Substitutions in a minibinder against phosphomevalonate kinase

The target is phosphomevalonate kinase, an enzyme of the mevalonate pathway, from the fish group Percomorphaceae.

Target sequence: MEDRVSGPKLVLVFTGKRKSGKDYVTDLIQNRLGTDVCCVLRLSGPLKHQYAQEHGLDLEQLLGPGLYKEQYRADMIQWGETRRRQDPGFFCRLATRGAWQPVWVVSDARRLSDLQWFWSEFPQQTQSVRVQSSEKTRKQRGWSFSTGVDDAESECGLDSGVEFDWIITNEADAPSLEEQLQPILKLAEVVTLNTEGFSLQQRLMGDSHLTL

The site combines a helix bearing target W119, the loop around target P123 and Q124, an acidic loop with target E163 and D165, and a largely nonpolar helical surface around target L187 and V190. The binder has two helices joined by a loop.

Starting binder: MTIPELERRLAYYLAVNEDLARQNRQFAAEVKRGPRGGVWDPAEQARLRALRQRGFATVLIISELLEQIAALRRAQ

Folding the sequences together gives this model.
């Protein structure tokens, strides 16, 4: 919603399977735009925070790498699925609270309900992005199937039934990621960095300067 | 094109953009209030996507018109 200057101008909701290269793509976007323009929002942060509180766990260890997190991974996924069933927007609201940048990159949407929340709250601004790699390529990056993780809704829930606005193919024989991201970066530039038109649009919706 | 001609086109696309934004907000609100409580079916997803695509194309046109006007004003 382009209302009163405070909302985002662009919301990029990223999806992709483990080892698809999604985090590399989202980091590339933020590096190009700068942290004053683009924030990366993770739905998993609020999920892990709530899970740790409810189960009496050490949040720092749960957020970190290592065996502590892996010990709880499957249960945390199932818990998150249950919480989303009860309140589909809960983690989305928590993750976006306090975001002030004009471009939001939501790095870890995993379910249709995540996309639906963003479509409902930011219908003009939301662009869905799927980062995909073949299973062969993901295995080369160290992916292996894990029961309770790779067969869960959080990993499979967007495999069908969604037409993404952008598809980024992370394969050796595809165009470079930078090349594929150029249209998205151009859009972000137009709405924020080269935004005299947007700033003027906001002012001109109630202003007669165009009549000169 | 002349600056007055560019300004007329700019006004047109600004109005188109505002109308598209209004349609987006109205449609999202209708889906949210509908029988599925904000669950978007494929036809609704396609309609929203079409509106977004038109909106972003319009934003790009507005950006180009503003740059052309600025360039002509610098040349005067």
């Amino acid at each position: 919603m382009e209302d009163r200057v405070s909302g985002p101008k662009l919301v990029l909701v990223f999806t992709g399977k483990r080892k698809s290269g999604k985090d590399y793509v989202t980091d590339l976007i933020q590096n190009r735009l700068g942290t004053d323009v683009c924030c990366v929002l993770r739905l998993s942060g609020p999920l892990k925070h709530q899970y740790a509180q409810e189960h009496g766990l050490d949040l720092e260890q749960l957020l970190g790498p290592g065996l502590y997190k892996e010990q709880y991974r499957a249960d945390m996924i199932q818990w998150g699925e249950t919480r989303r069933r009860q309140d589909p927007g809960f983690f989305c609201r928590l993750a976006t609270r306090g975001a002030w940048q004009p471009v939001w990159v939501v790095s870890d949407a995993r379910r249709l309900s995540d996309l639906q929340w963003f479509w409902s709250e930011f219908p003009q601004q939301t662009q869905s992005v799927r980062v995909q790699s073949s299973e062969k390529t993901r295995k080369q990056r160290g992916w292996s199937f894990s029961t309770g993780v790779d067969d869960a809704e959080s990993e499979c829930g967007l495999d069908s039934g969604v037409e993404f606005d952008w598809i980024i193919t992370n394969e050796a024989d595809a165009p470079s990621l930078e090349e594929q991201l150029q249209p998205i970066l151009k859009l972000a530039e137009v709405v924020t960095l080269n935004t005299e038109g947007f700033s003027l649009q906001q002012r001109l919706m109630g202003d007669s300067h165009l009549t000169l | 094109m002349t600056i007055p001609e560019l300004e007329r086109r700019l006004a047109y696309y600004l109005a188109v953009n505002e109308d598209l934004a209004r349609q987006n907000r109205q449609f999202a609100a209708e889906v949210k209030r509908g029988p599925r409580g904000g669950v978007w079916d494929p036809a609704e997803q396609a309609r929203l996507r079409a509106l977004r695509q038109r909106g972003f194309a319009t934003v790009l046109i507005i950006s180009e018109l503003l740059e052309q006007i600025a360039a002509l004003r610098r040349a005067q």

All structures and outcomes here come from computational prediction and assessment of the interface, not from measurement. Each round is compared with the parent, the best design so far. Residues belong to the binder unless marked as the target's.

1. Q: What does Q45S+F56L do to the starting design?
A: It is predicted to weaken binding. In the parent's second helix, Q45 rests against target W119 and F56 against target L187. Both replacements are smaller and might cover less surface, but the variant cannot be placed reliably on the target, so its contacts are unknown. The parent stays.

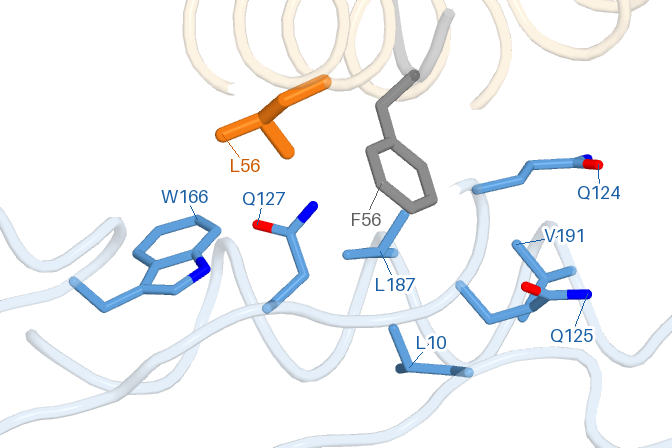
F56L near target L10, Q125 and L187, with the old side chain gray, the new one orange and target residues blue. Only one of the repeated predictions is pictured each time, with dashes for its possible hydrogen bonds; the text counts only contacts that most of the models share.

2. Q: How does R25E+L66R fare?
A: Predicted binding is about the same, and the pair is not kept. Position 25 only grazes target P123 and Q124 with either charge. L66 lies against target G197 and L200, whereas arginine finds no lasting partner. The binder shifts and L14 leaves target Q201, suggesting that these leucine contacts contribute little.

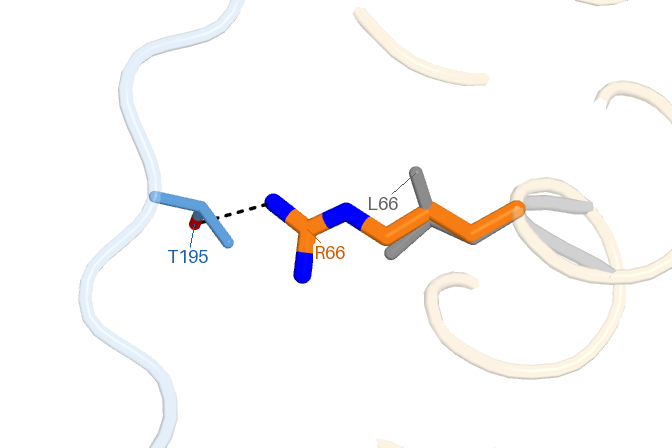
L66R near target T195, with the old binder overlaid on the new placement.

3. Q: What follows from G55Y+S63H in the second helix?
A: A large predicted gain. Glycine has no stable contact, while Y55 lies against target Q124. S63 skims target V190 and N194, while H63 settles onto that valine. R52 also gains target Q124 and F56 gains target Q124 and Q125, though L14 loses target Q201. The rings plausibly fill unused space, but their shares cannot be separated. This becomes the parent.

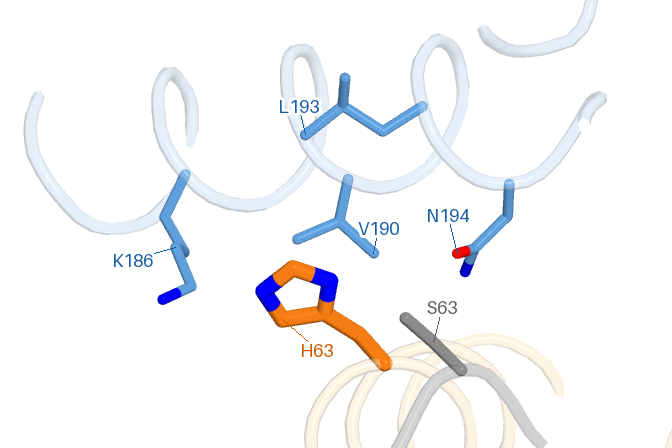
S63H near target K186, V190 and N194.

4. Q: How does V39L+Q45I compare?
A: It is a poorer predicted binder and is dropped. Loop position 39 still brushes target Q116, and isoleucine meets target W119 as glutamine does. Elsewhere, W40 trades its hydrogen bond to target S120 for simple packing, and Y55 stops resting on target Q124. These losses may outweigh new contacts from R25 to target Q124 and R52 to target T126.

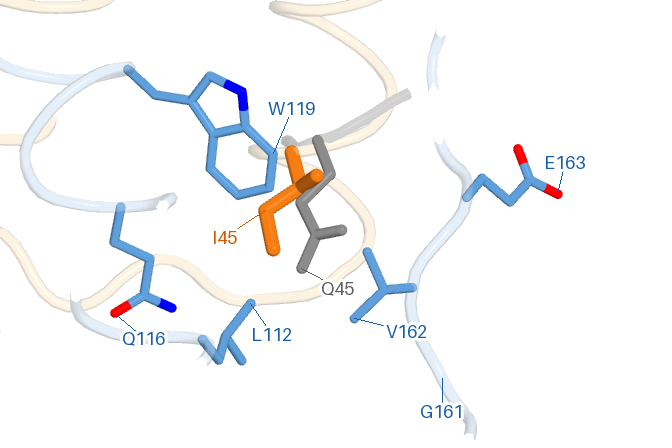
Q45I near target Q116, W119 and G161.

5. Q: What happens with W40T+V59M?
A: The pair is computed to be strongly unfavorable, so the parent stands. W40 in the loop covers target Q116 and W119 and hydrogen-bonds to target S120, while V59 sits at the fringe of target V190, V191 and N194. The variant has no dependable bound arrangement. Losing the broad aromatic ring is a plausible cause, though methionine may also contribute.

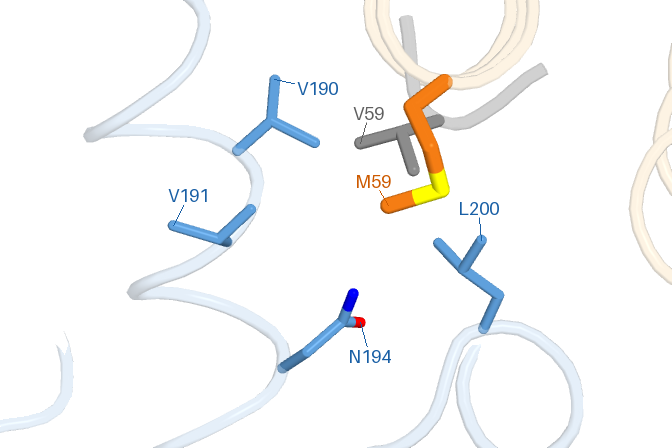
V59M near target V190, V191 and N194.

6. Q: What is the effect of N24I+W40F?
A: It is predicted to strengthen binding. In the first helix, I24 keeps asparagine's contacts with target P123 and Q124, and its nonpolar surface may suit proline better. F40 gives up the hydrogen bond to target S120, but lies against target W119 and S120 and makes a backbone hydrogen bond to target Q116. R49 also bonds to the backbone of target F164, while F56 leaves target Q124. Neither substitution is isolated, and both enter the new parent.

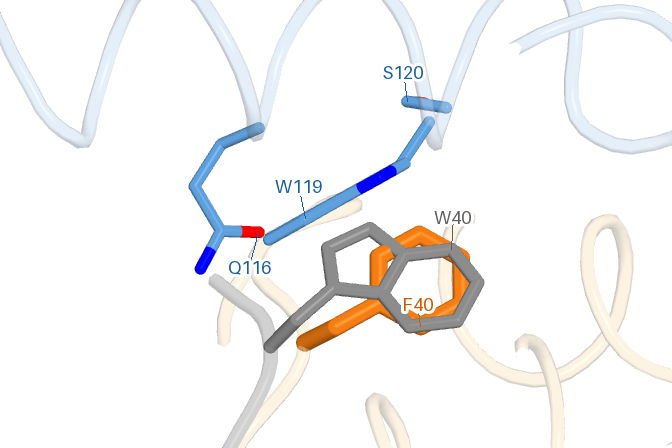
W40F beside target Q116, W119 and S120.

7. Q: What does E7A+L66R do?
A: Predicted binding hardly moves, and the parent stays. Position 7 in the first helix has no regular partner either way. L66 rests on target F198 and Q201, whereas arginine only skims target N194 and F198. The binder shifts and R52 loses target Q124, at no evident net cost.

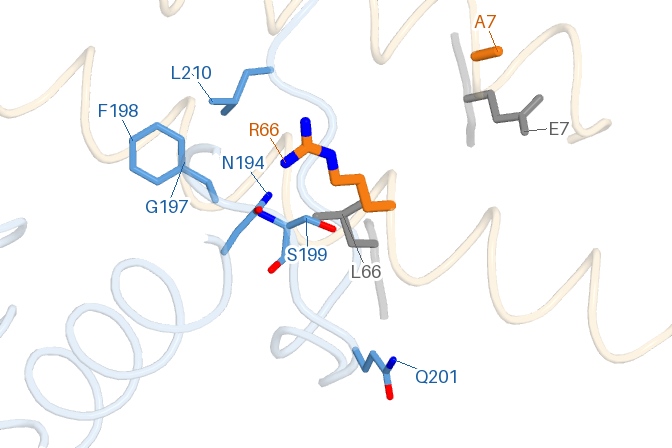
L66R and E7A, with target N194, F198 and Q201.

8. Q: How does A28R+F56R turn out?
A: It is far less likely to bind, by the model, and is discarded. A28 fits against target P123, and F56 sits among target L10, Q125, Q127, L187 and V191. The variant docks differently, with R28 forming a salt bridge to target D165 and R56 bonding to that residue's backbone. Long, charged side chains probably suit one or both original sites poorly, and the new polar bonds do not compensate.

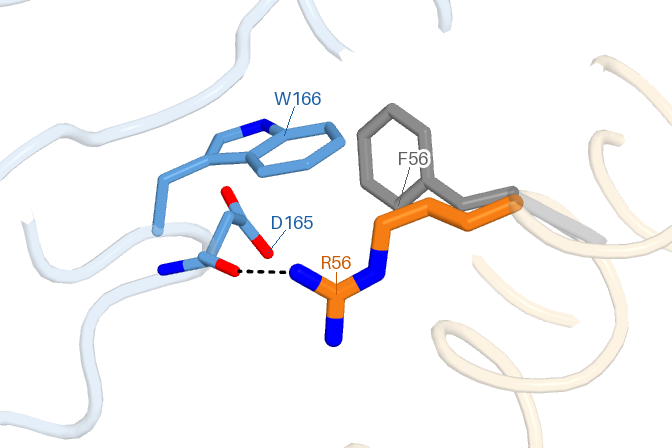
F56R near target D165 and W166, with the old binder overlaid on the new placement.

9. Q: What comes of A28L+R49Y?
A: A large predicted loss, leaving the parent in place. L28 keeps target P123 and adds target S120. R49 forms salt bridges with target E163 and D165 and bonds to the backbone of target F164, whereas neutral tyrosine merely leans on the acidic pair. The binder shifts, breaking the salt bridge from K32 to target E121. Lost charge pairing is a likely cause, though bulk at 28 may share the blame.

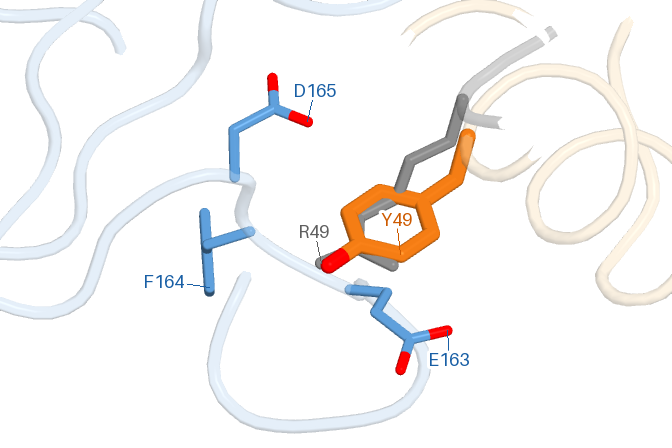
R49Y beside target E163, F164 and D165.

10. Q: What about E7P+L14F in the first helix?
A: The pair is computed to be roughly neutral and is not retained. Position 7 remains out of contact. F14 reaches target F198 and Q201 where leucine has no steady partner, and L10 also meets target Q201. The contacts do not explain the lack of gain, although proline can strain a helix.

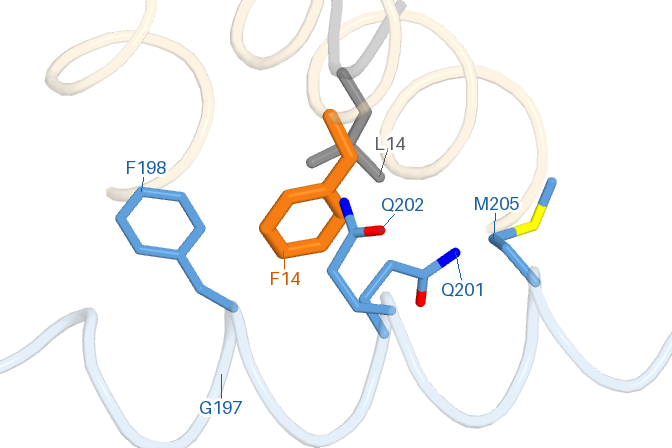
L14F near target F198, Q201 and M205.

11. Q: How does A11L+L66A compare?
A: It is a comparable predicted binder, so the parent remains. Position 11 exchanges target L212 for target M205, while shortening L66 removes its contacts with target F198 and Q201. Either this end of the interface matters little or the substitutions offset each other.

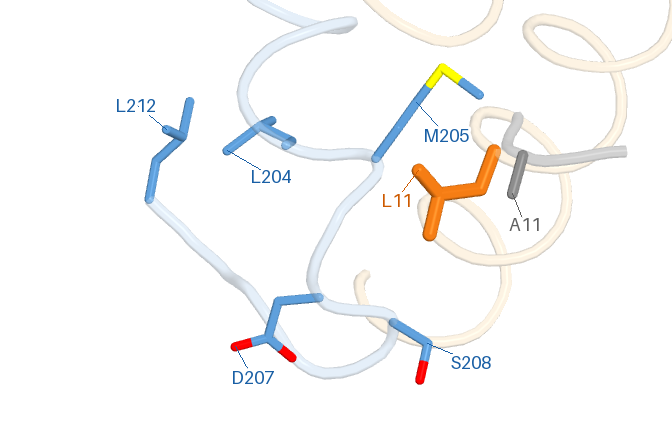
A11L near target M205 and L212.

12. Q: What happens with A11Y+V59I?
A: There is no clear predicted gain or loss, and neither is kept. Y11 also swaps target L212 for target M205. I59 loses valine's backbone hydrogen bond to target N194 and only brushes target V190, V191 and F198. New contacts from L14 to target Q201 and R25 to target Q124 bring no net benefit.

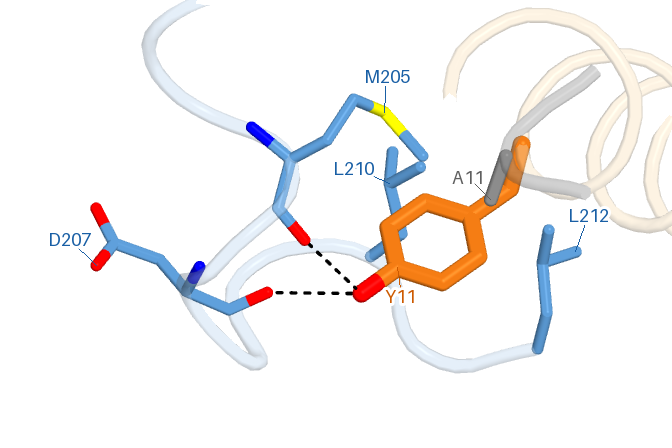
A11Y near target M205, L210 and L212.

13. Q: What is the effect of Q45P+R52L?
A: It is predicted to weaken binding greatly and is set aside. Q45 rests on target W119. R52 lies along target P123, Q124 and T126, bonds to that threonine's backbone and forms a salt bridge with target D165. Neither replacement holds a contact, and the binder sits differently. Leucine cannot supply arginine's polar bonds and proline may distort the helix, so either could be responsible.

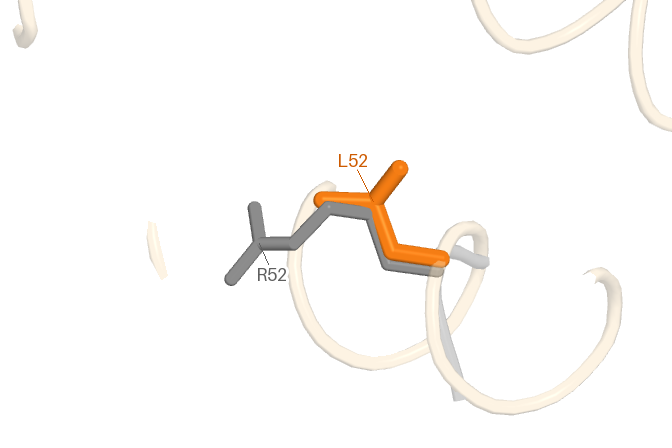
R52L, with the old binder overlaid on the new placement and no target residue near enough to draw.

14. Q: How does Q45R+L66R fare?
A: It is about as likely to bind, by the model, and the parent stays. R45 keeps target W119 and adds a hydrogen bond to the backbone of target G161. R66 trades contact with target F198 and Q201 for a hydrogen bond to target N194. Such bonds may add little because water competes for the same groups.

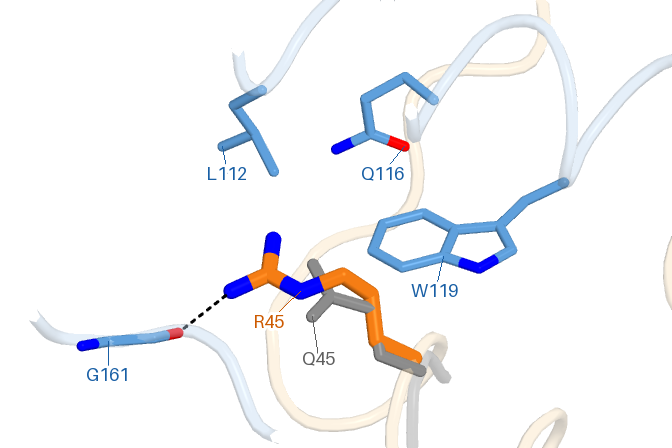
Q45R near target L112, W119 and G161.

15. Q: What does I24V+Y55E do?
A: It gives a much poorer predicted binder, which is dropped. The smaller V24 still meets target P123 and Q124. E55 hydrogen-bonds to target Q124 as tyrosine does, but no longer lies against it. L48 and R52 both lose target P123, and R52 also loses target Q124, although H63 gains a bond to target K186. Thinner coverage of this target loop probably explains the result.

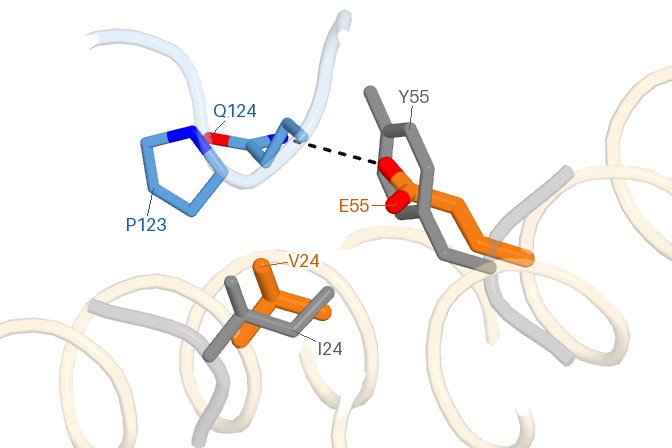
I24V and Y55E beside target P123 and Q124.

16. Q: What follows from Q45R+F56I?
A: Predicted binding is essentially level, and the parent is retained. R45 keeps target W119, adds target L112 and bonds to the backbone of target G161. Of phenylalanine's partners, I56 keeps only target L187, and L48 and R52 lose target P123. A smaller nonpolar residue may suffice at 56, or R45 may compensate.

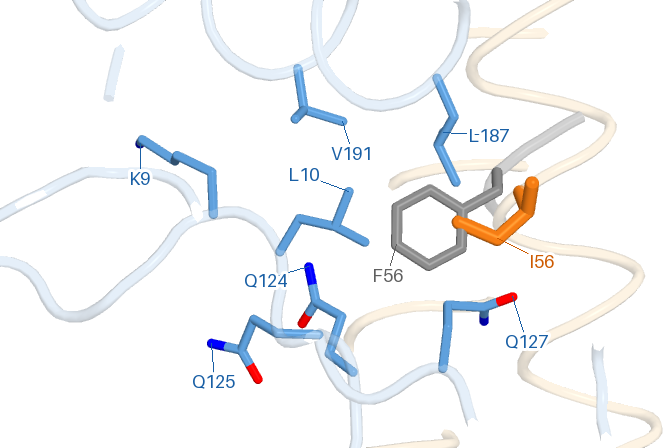
F56I near target L10, Q125, L187 and V191.

The best design is the one from round 6, carrying N24I+W40F+G55Y+S63H. It is a far better predicted binder than the start, and its interface is modelled with confidence.

Final binder: MTIPELERRLAYYLAVNEDLARQIRQFAAEVKRGPRGGVFDPAEQARLRALRQRYFATVLIIHELLEQIAALRRAQ

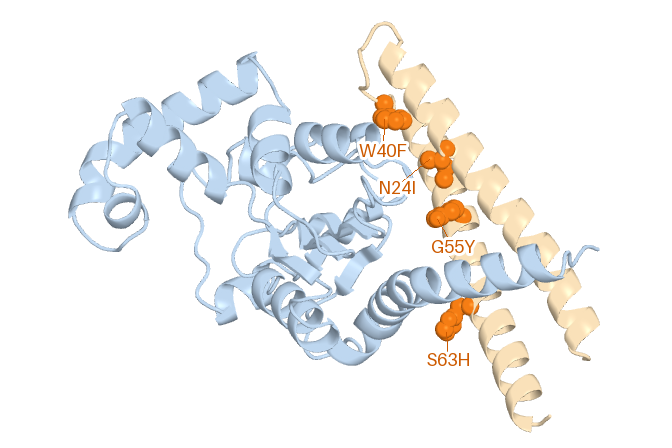
The whole final complex, with the target pale blue, the binder pale orange and side chains that differ from the start as orange spheres.

For this target, the predictions favor close coverage of target P123 and Q124 by I24, a small A28 and an aromatic Y55. They favor positive charge facing the acidic residues, with R49 and R52 at the loop bearing target E163 and D165, and K32 at target E121. An aromatic residue at 40 appears to suit target W119, a nonpolar one at 56 target L187, and histidine at 63 target V190. The substitutions tried at 7, 11, 14 and 66 make little predicted difference.

Because substitutions come in pairs, these preferences are inferences. The predictions argue against combinations that remove the ring at 40 or 55, replace arginine at 49 or 52, enlarge 28, put charge at 56 or place proline at 45.